# Nanobody design against an SRCR domain-containing protein

The target was an SRCR domain-containing protein from Holothuria leucospilota.

Target sequence: MLSRYTGDGIQGIRIADGLSNSSGRVEVLVFGEWGTLCDDSWDLLDAMVVCKQLGYQTALTGPREAYFGRGTGLIWMDNVQCRGNEVSLSECSQPPLGEHDCDHSKDAGVVCGGKNIHPRLAESNRNYRYFGNLDIKV

Starting nanobody, numbered sequentially along the chain: QVQLQESGGGLVQPGGSLRLSCIASGRTSSIVEMGWFRQVPGKERTFVSGIKWDSGSSYYVNSVKGRFTISRDRAKNTVYLQMNSLKPEDTAVYYCAAQLLNSILGYWGQGTQVTVSS

Modelled complex:
């Protein structure tokens, strides 16, 4: 099973628009809609959880202020406060999904390190939607 | 494999109230969350509110907090949106949405029009 629903509403996670498969803007899937995370309280511990969830060994940094460009659509998360050892982003302390006072100039990103190549699951979409280097389901 | 049907939209004056309903049918035992989105013509859908199906925990975007209340009746497979203190900027087509266990797909209703006009 690619992911186990825990009641938090997050169906998947990806990174997008990075210079490599190991970096990019963090996006999460809720109600079938990819959306971004606001960078309020975003730090290396949060990036660590995201990078490990994606199968990398560590995080090198957690860029803020849309370092990898502004996303589009919804902003699903804000004020994420991970301890750094959570199995997934959904286990971190966080406000209710969809609550934020941000815009996409504050989209959070990650730079991950130590990656072993993981099977990339990309949802093929005739509308040319690109999925980054992430596991979204089995 | 879930069908959603909204009702309860209409025309209302600013400051007024409406209650939207959405009935789910089909594979409803897999529903883990339901919610409401809205769309103004020519713009992308935006999120309004969501509710976790088992716990009843709810959440809202800032623009509707304190004015809108989402609730559900699990026995009737129905989610509601009570909209109070309506403003002209709340005018939109409102869509019910469902999230199913082990699915990356969103399921949507046909929408119901809410018009707030003086």
């Amino acid at each position: 099973m690619l992911s186990r629903y825990t009641g938090d509403g997050i169906q998947g996670i990806r990174i997008a628009d990075g210079l490599s498969n190991s970096s990019g803007r963090v996006e999460v899937l809720v109600f079938g809609e990819w959306g971004t995370l606001c960078d309020d309280s975003w730090d290396l511990l949060d990036a660590m959880v995201v990078c490990k969830q994606l199968g990398y060994q560590t995080a090198l940094t957690g860029p803020r202020e849309a370092y990898f460009g502004r996303g589009t659509g919804l902003i699903w998360m804000d004020n994420v406060q991970c301890r750094g050892n959570e199995v997934s982003l959904s286990e971190c302390s966080q406000p209710p999904l969809g609550e934020h006072d941000c815009d996409h100039s504050k989209d959070a990103g990650v730079v991950c390190g130590g990656k072993n190549i993981h099977p990339r699951l990309a949802e093929s979409n005739r509308n040319y939607r690109y999925f980054g280097n992430l596991d979204i389901k089995v | 494999q879930v069908q959603l049907q909204e009702s309860g939209g209409g025309l209302v004056q600013p400051g007024g109230s409406l209650r939207l309903s959405c009935i789910a049918s089909g594979r409803t035992s897999s529903i883990v969350e339901m919610g409401w989105f809205r769309q103004v013509p020519g713009k992308e859908r935006t999120f309004v509110s969501g509710i976790k199906w088992d716990s009843g925990s709810s959440y809202y975007v800032n623009s509707v907090k304190g004015r809108f209340t989402i609730s559900r009746d699990r026995a009737k497979n129905t989610v509601y949106l009570q909209m109070n203190s309506l403003k002209p900027e709340d005018t939109a087509v409102y869509y019910c949405a469902a999230q199913l266990l082990n699915s990356i797909l969103g399921y949507w209703g046909q929408g119901t029009q809410v018009t707030v006009s003086s």

All structures and outcomes here came from computational prediction, not from measurement.

## 1. G to T at position 106

The binder's G106, in CDR3, grazed target F31 and G32. Threonine here was a probable impairment relative to the starting design. The candidate had no reliable pose; a branched side chain may have crowded the target loop.

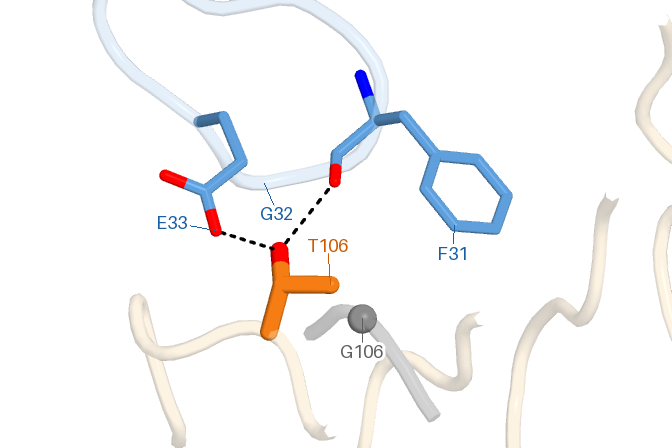
G to T at position 106 near target F31, G32 and E33, with the old side chain gray, the new one orange and target residues blue. These views use one predicted model apiece and draw its polar contacts as dashes; only those that persist from model to model count as bonds in the text.

## 2. N to G at position 102

The binder's N102, in CDR3, only brushed target S3. Due to the glycine, the predicted interaction was reinforced, and this candidate became the running best. G102 made no lasting target contact, but binder N62 gained packing and a hydrogen bond with target E99. Glycine's backbone freedom may have let the nanobody settle differently.

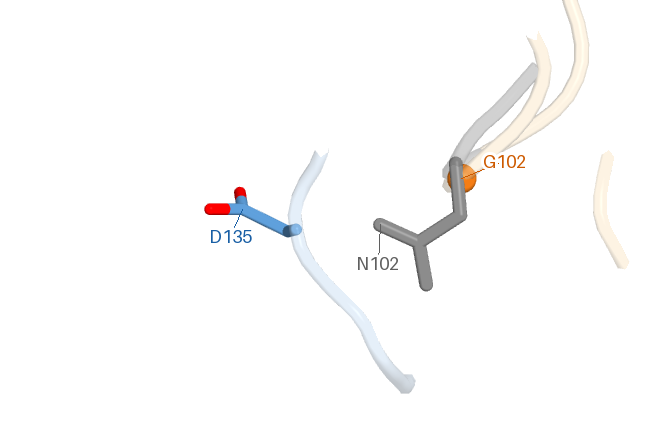
N to G at position 102 near target D135, with the old binder overlaid on the new pose.

## 3. A to L at position 98

The binder's A98, in CDR3, lay at the edge of target F31. For predicted binding, leucine was very harmful. No dependable pose emerged, perhaps because a bulky hydrophobic group disturbed the base of CDR3.

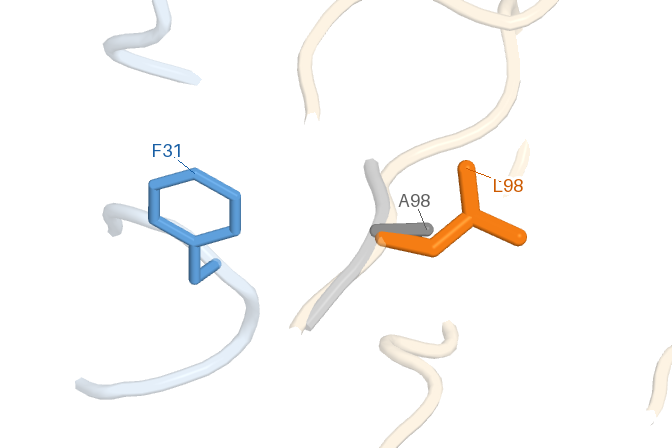
A to L at position 98 near target F31, overlaid on the earlier design's pose.

## 4. S to W at position 103

The binder's S103, in CDR3, hydrogen-bonded to target Q11 through its backbone. With tryptophan, the modelled interface became much weaker. The pose was uncertain; the large ring may have pushed that backbone out of bonding position.

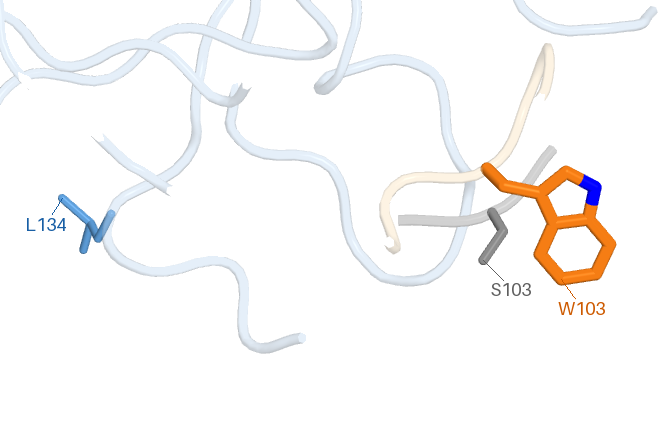
S to W at position 103 near target L134.

## 5. A to Q at position 98

This change again replaced binder A98, which skimmed target F31. The glutamine variant showed essentially unchanged predicted binding and was not kept. Q98 also only skimmed F31, while binder N62 lost its hydrogen bond to target E99. Since leucine had fared badly, shape or polarity probably mattered more than size alone.

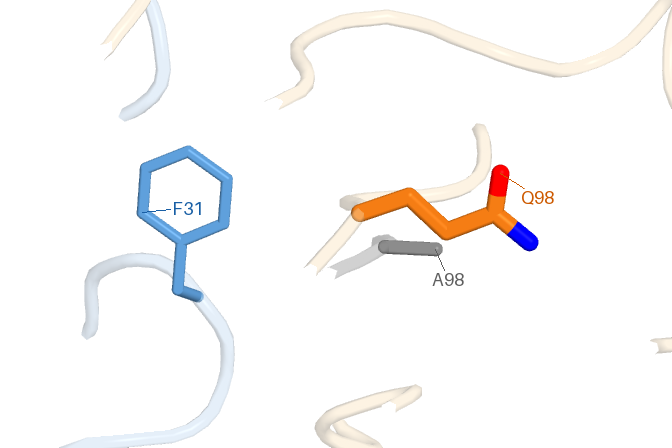
A to Q at position 98 near target F31.

## 6. Y to F at position 59

The binder's Y59, in CDR2, rested against target P96 and L97. Phenylalanine was a probable impairment, and the candidate could not be placed reliably. Only a hydroxyl had been removed, suggesting that the ring's polar tip mattered, although no hydrogen bond had been seen for it.

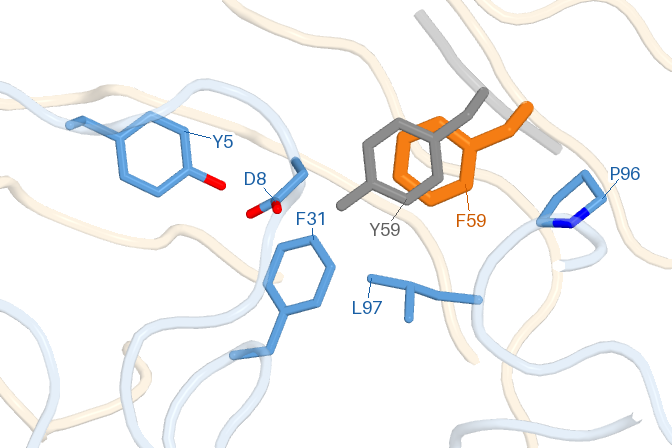
Y to F at position 59 near target Y5, D8, F31, P96 and L97.

## 7. G to T at position 102

The binder's G102 had no persistent contact with the target. Due to the threonine, the predicted interaction was undermined, and no trustworthy pose was found. Both asparagine and threonine had now trailed glycine, consistent with a loop that benefited from flexibility here.

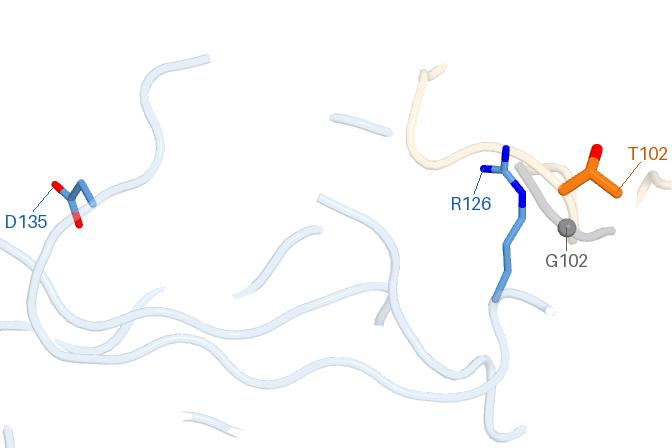
G to T at position 102 near target R126 and D135.

## 8. Y to L at position 59

The ring of binder Y59 lay against target P96 and L97. For predicted binding, leucine was severely harmful, leaving the pose unresolved. Aromatic rings stack well on proline, and a shorter aliphatic side chain probably could not supply that broad face.

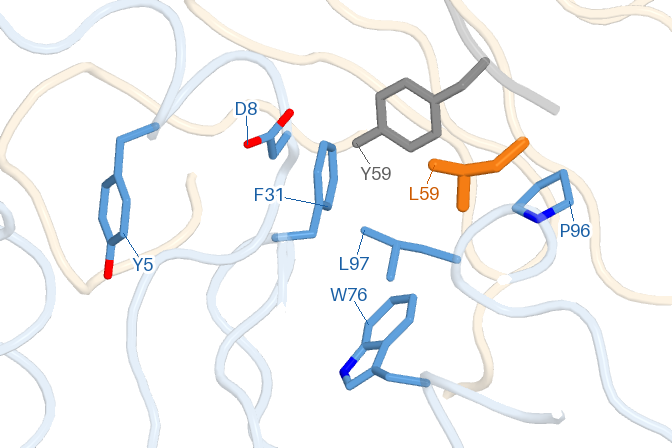
Y to L at position 59 near target Y5, D8, F31, W76, P96 and L97.

## 9. G to Q at position 106

The binder's G106 made glancing contact with target F31 and G32. With glutamine, the computed interface became far weaker, with no credible pose. Glutamine is unbranched near the backbone, so threonine's branching was unlikely to be the whole problem at this position.

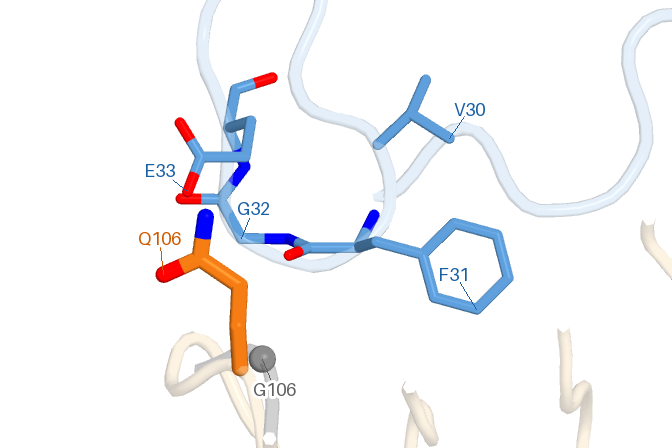
G to Q at position 106 near target V30, F31, G32 and E33, overlaid on the earlier design's pose.

## 10. G to H at position 106

Histidine replaced binder G106, which lightly touched target F31 and G32. The variant showed much poorer predicted binding and no well-defined pose. With threonine faring worse and both larger residues far worse, the likely explanation was a lack of room.

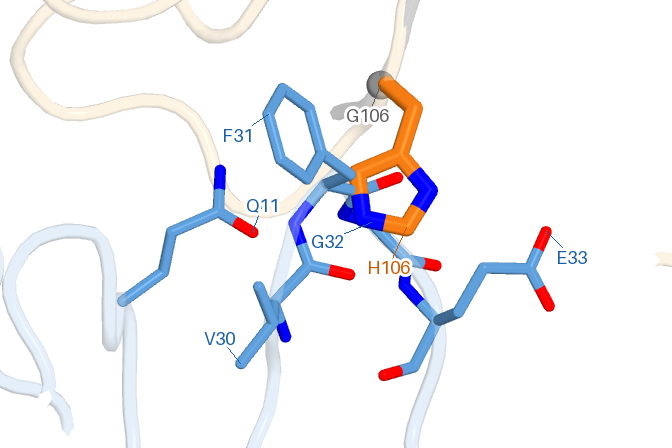
G to H at position 106 near target Q11, V30, F31, G32 and E33, overlaid on the earlier design's pose.

## 11. Q to W at position 99

The binder's Q99, in CDR3, hydrogen-bonded to the backbone of target G9 and F31 and nestled against target Q11 and F31. Tryptophan was a probable large impairment. The pose was unreliable; a rigid indole presumably could not reproduce the bonds made by a slender amide.

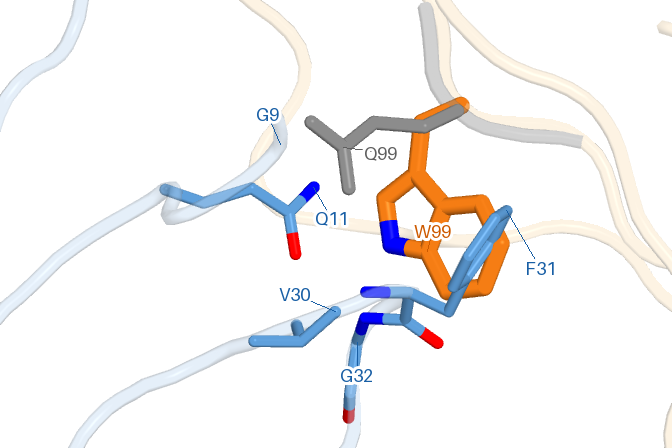
Q to W at position 99 near target G9, Q11, V30, F31 and G32, overlaid on the earlier design's pose.

## 12. Y to W at position 59

The binder's Y59 leaned on target P96 and L97. The predicted interaction was essentially undisturbed by tryptophan, so the running best stayed. W59 packed against target Y5 and P96 and hydrogen-bonded to the backbone of target L97. Like tyrosine, and unlike phenylalanine or leucine, it combined a large ring with a hydrogen-bond donor, which may explain the tolerance.

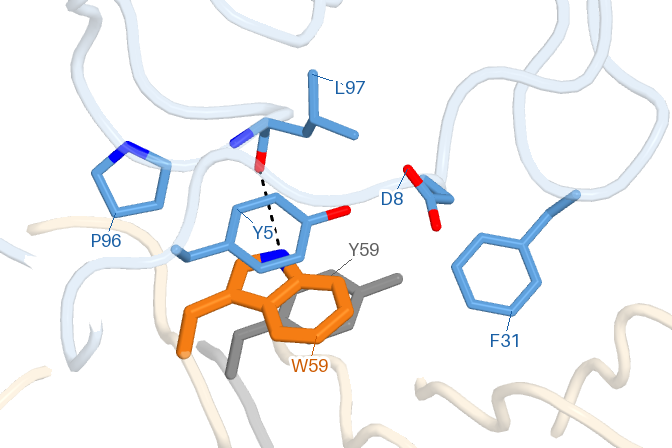
Y to W at position 59 near target Y5, D8, F31, P96 and L97.

## 13. I to P at position 104

The binder's I104, in CDR3, made hydrophobic contact with target L29 and L134. For predicted binding, proline was harmful, and the pose became doubtful. Proline reaches less far and constrains the backbone, so it may have cost packing or distorted the loop.

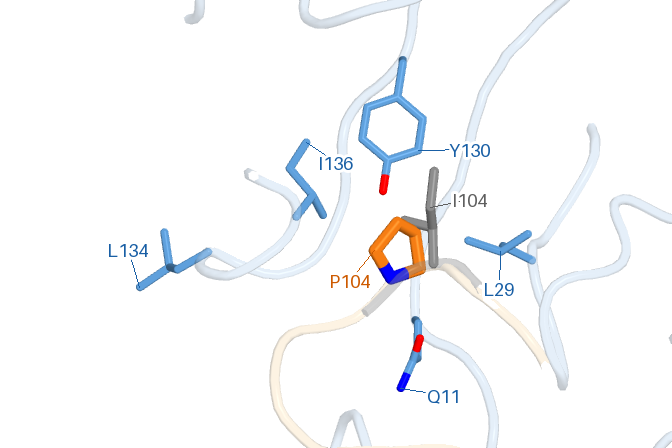
I to P at position 104 near target Q11, L29, Y130, L134 and I136.

## 14. A to Y at position 98

The binder's A98 had only marginal contact with target F31. With tyrosine, the modelled interface became much weaker, and no convincing pose remained. As with leucine, a broad, largely hydrophobic group probably fitted poorly where flexible, polar glutamine had been accommodated.

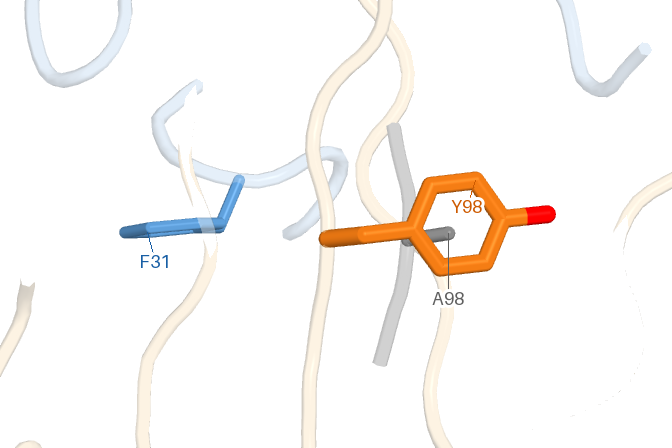
A to Y at position 98 near target F31.

## 15. I to M at position 104

The binder's I104 sat against target L29 and L134. The methionine variant showed better predicted binding and became the running best, retaining G102. M104 kept both contacts and added target W34. Its longer, flexible side chain probably covered more of this hydrophobic patch than isoleucine or proline could.

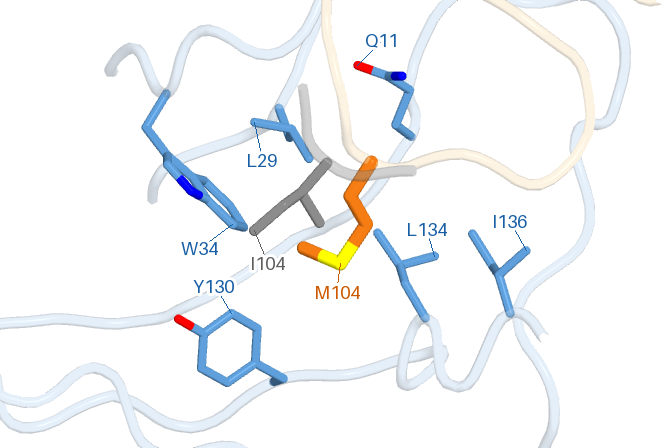
I to M at position 104 near target Q11, L29, W34, Y130, L134 and I136.

## 16. E to Q at position 33

In the running best, the binder's E33, in CDR1, hydrogen-bonded to target Y5 and the backbone of target G9, and packed against target F31. Glutamine was a probable large improvement and was carried forward.

Q33 kept the G9 and F31 contacts but lost the bond to Y5, and binder V32 and L101 also stopped packing against Y5. The backbone of binder L105 gained a hydrogen bond to target Q11. Removing a negative charge beside hydrophobic F31 and near acidic target D8 may have made the side chain easier to bury.

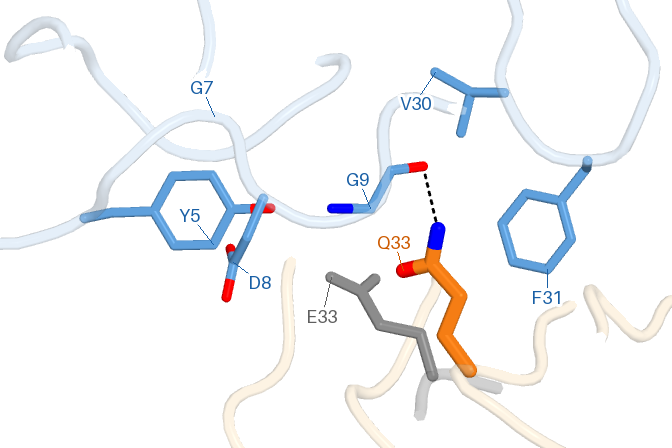
E to Q at position 33 near target Y5, G7, D8, G9, V30 and F31.

## 17. Y to H at position 59

The binder's Y59 still covered target P96 and L97. Due to the histidine, the predicted interaction was badly undermined. H59 kept only P96, while binder F47 picked up contact with L97. Histidine can donate a hydrogen bond, but its small ring probably lacked the reach of tyrosine or tryptophan.

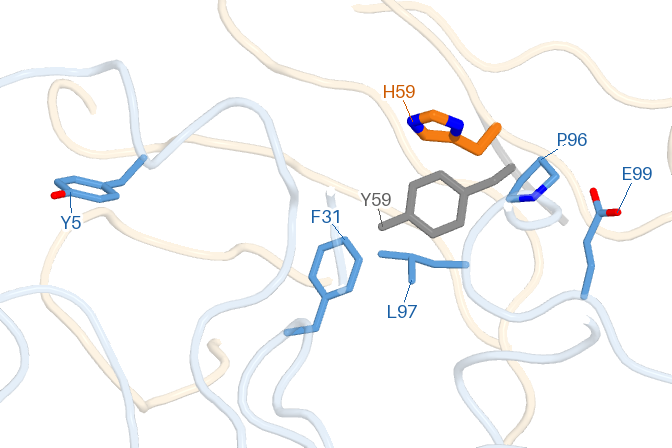
Y to H at position 59 near target Y5, F31, P96, L97 and E99.

## What the predictions favored

The best design was candidate 16, carrying N to G at position 102, I to M at position 104 and E to Q at position 33. It had a confidently modelled interface and far better predicted binding than the start.

Final sequence: QVQLQESGGGLVQPGGSLRLSCIASGRTSSIVQMGWFRQVPGKERTFVSGIKWDSGSSYYVNSVKGRFTISRDRAKNTVYLQMNSLKPEDTAVYYCAAQLLGSMLGYWGQGTQVTVSS

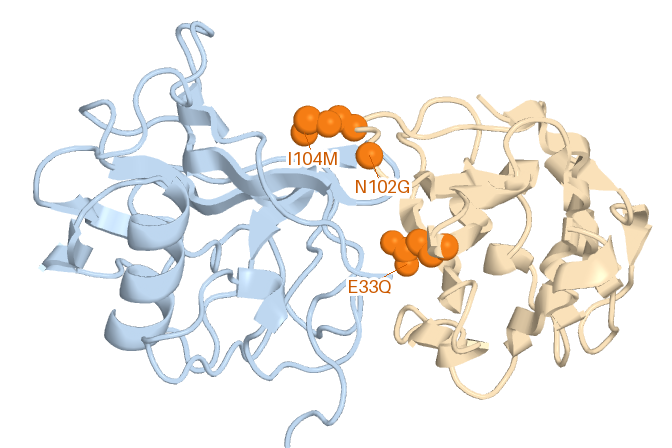
The final complex, with the target pale blue, the binder pale orange and side chains differing from the start as orange spheres.

The modelled interface centered on target F31, surrounded by binder Q33, F37, F47, A97 and Q99. The predictions favored neutral amides at binder positions 33 and 99, both bonding to the target backbone. Framework F37 and F47 also packed against target W76, and the backbones of binder S103 and L105 bonded to target Q11. Binder K52 and K65 formed salt bridges with target D8 and E99, respectively, though neither lysine was varied.

Elsewhere on the binder, the predictions favored a large aromatic with a hydrogen-bond donor at 59, against target P96, and a long, flexible hydrophobic side chain at 104, against target L29. In CDR3 they preferred glycine at 102 and 106, and alanine or glutamine at 98. They argued against glutamate at 33, smaller side chains at 59, leucine or tyrosine at 98, tryptophan at 99 or 103, and proline at 104.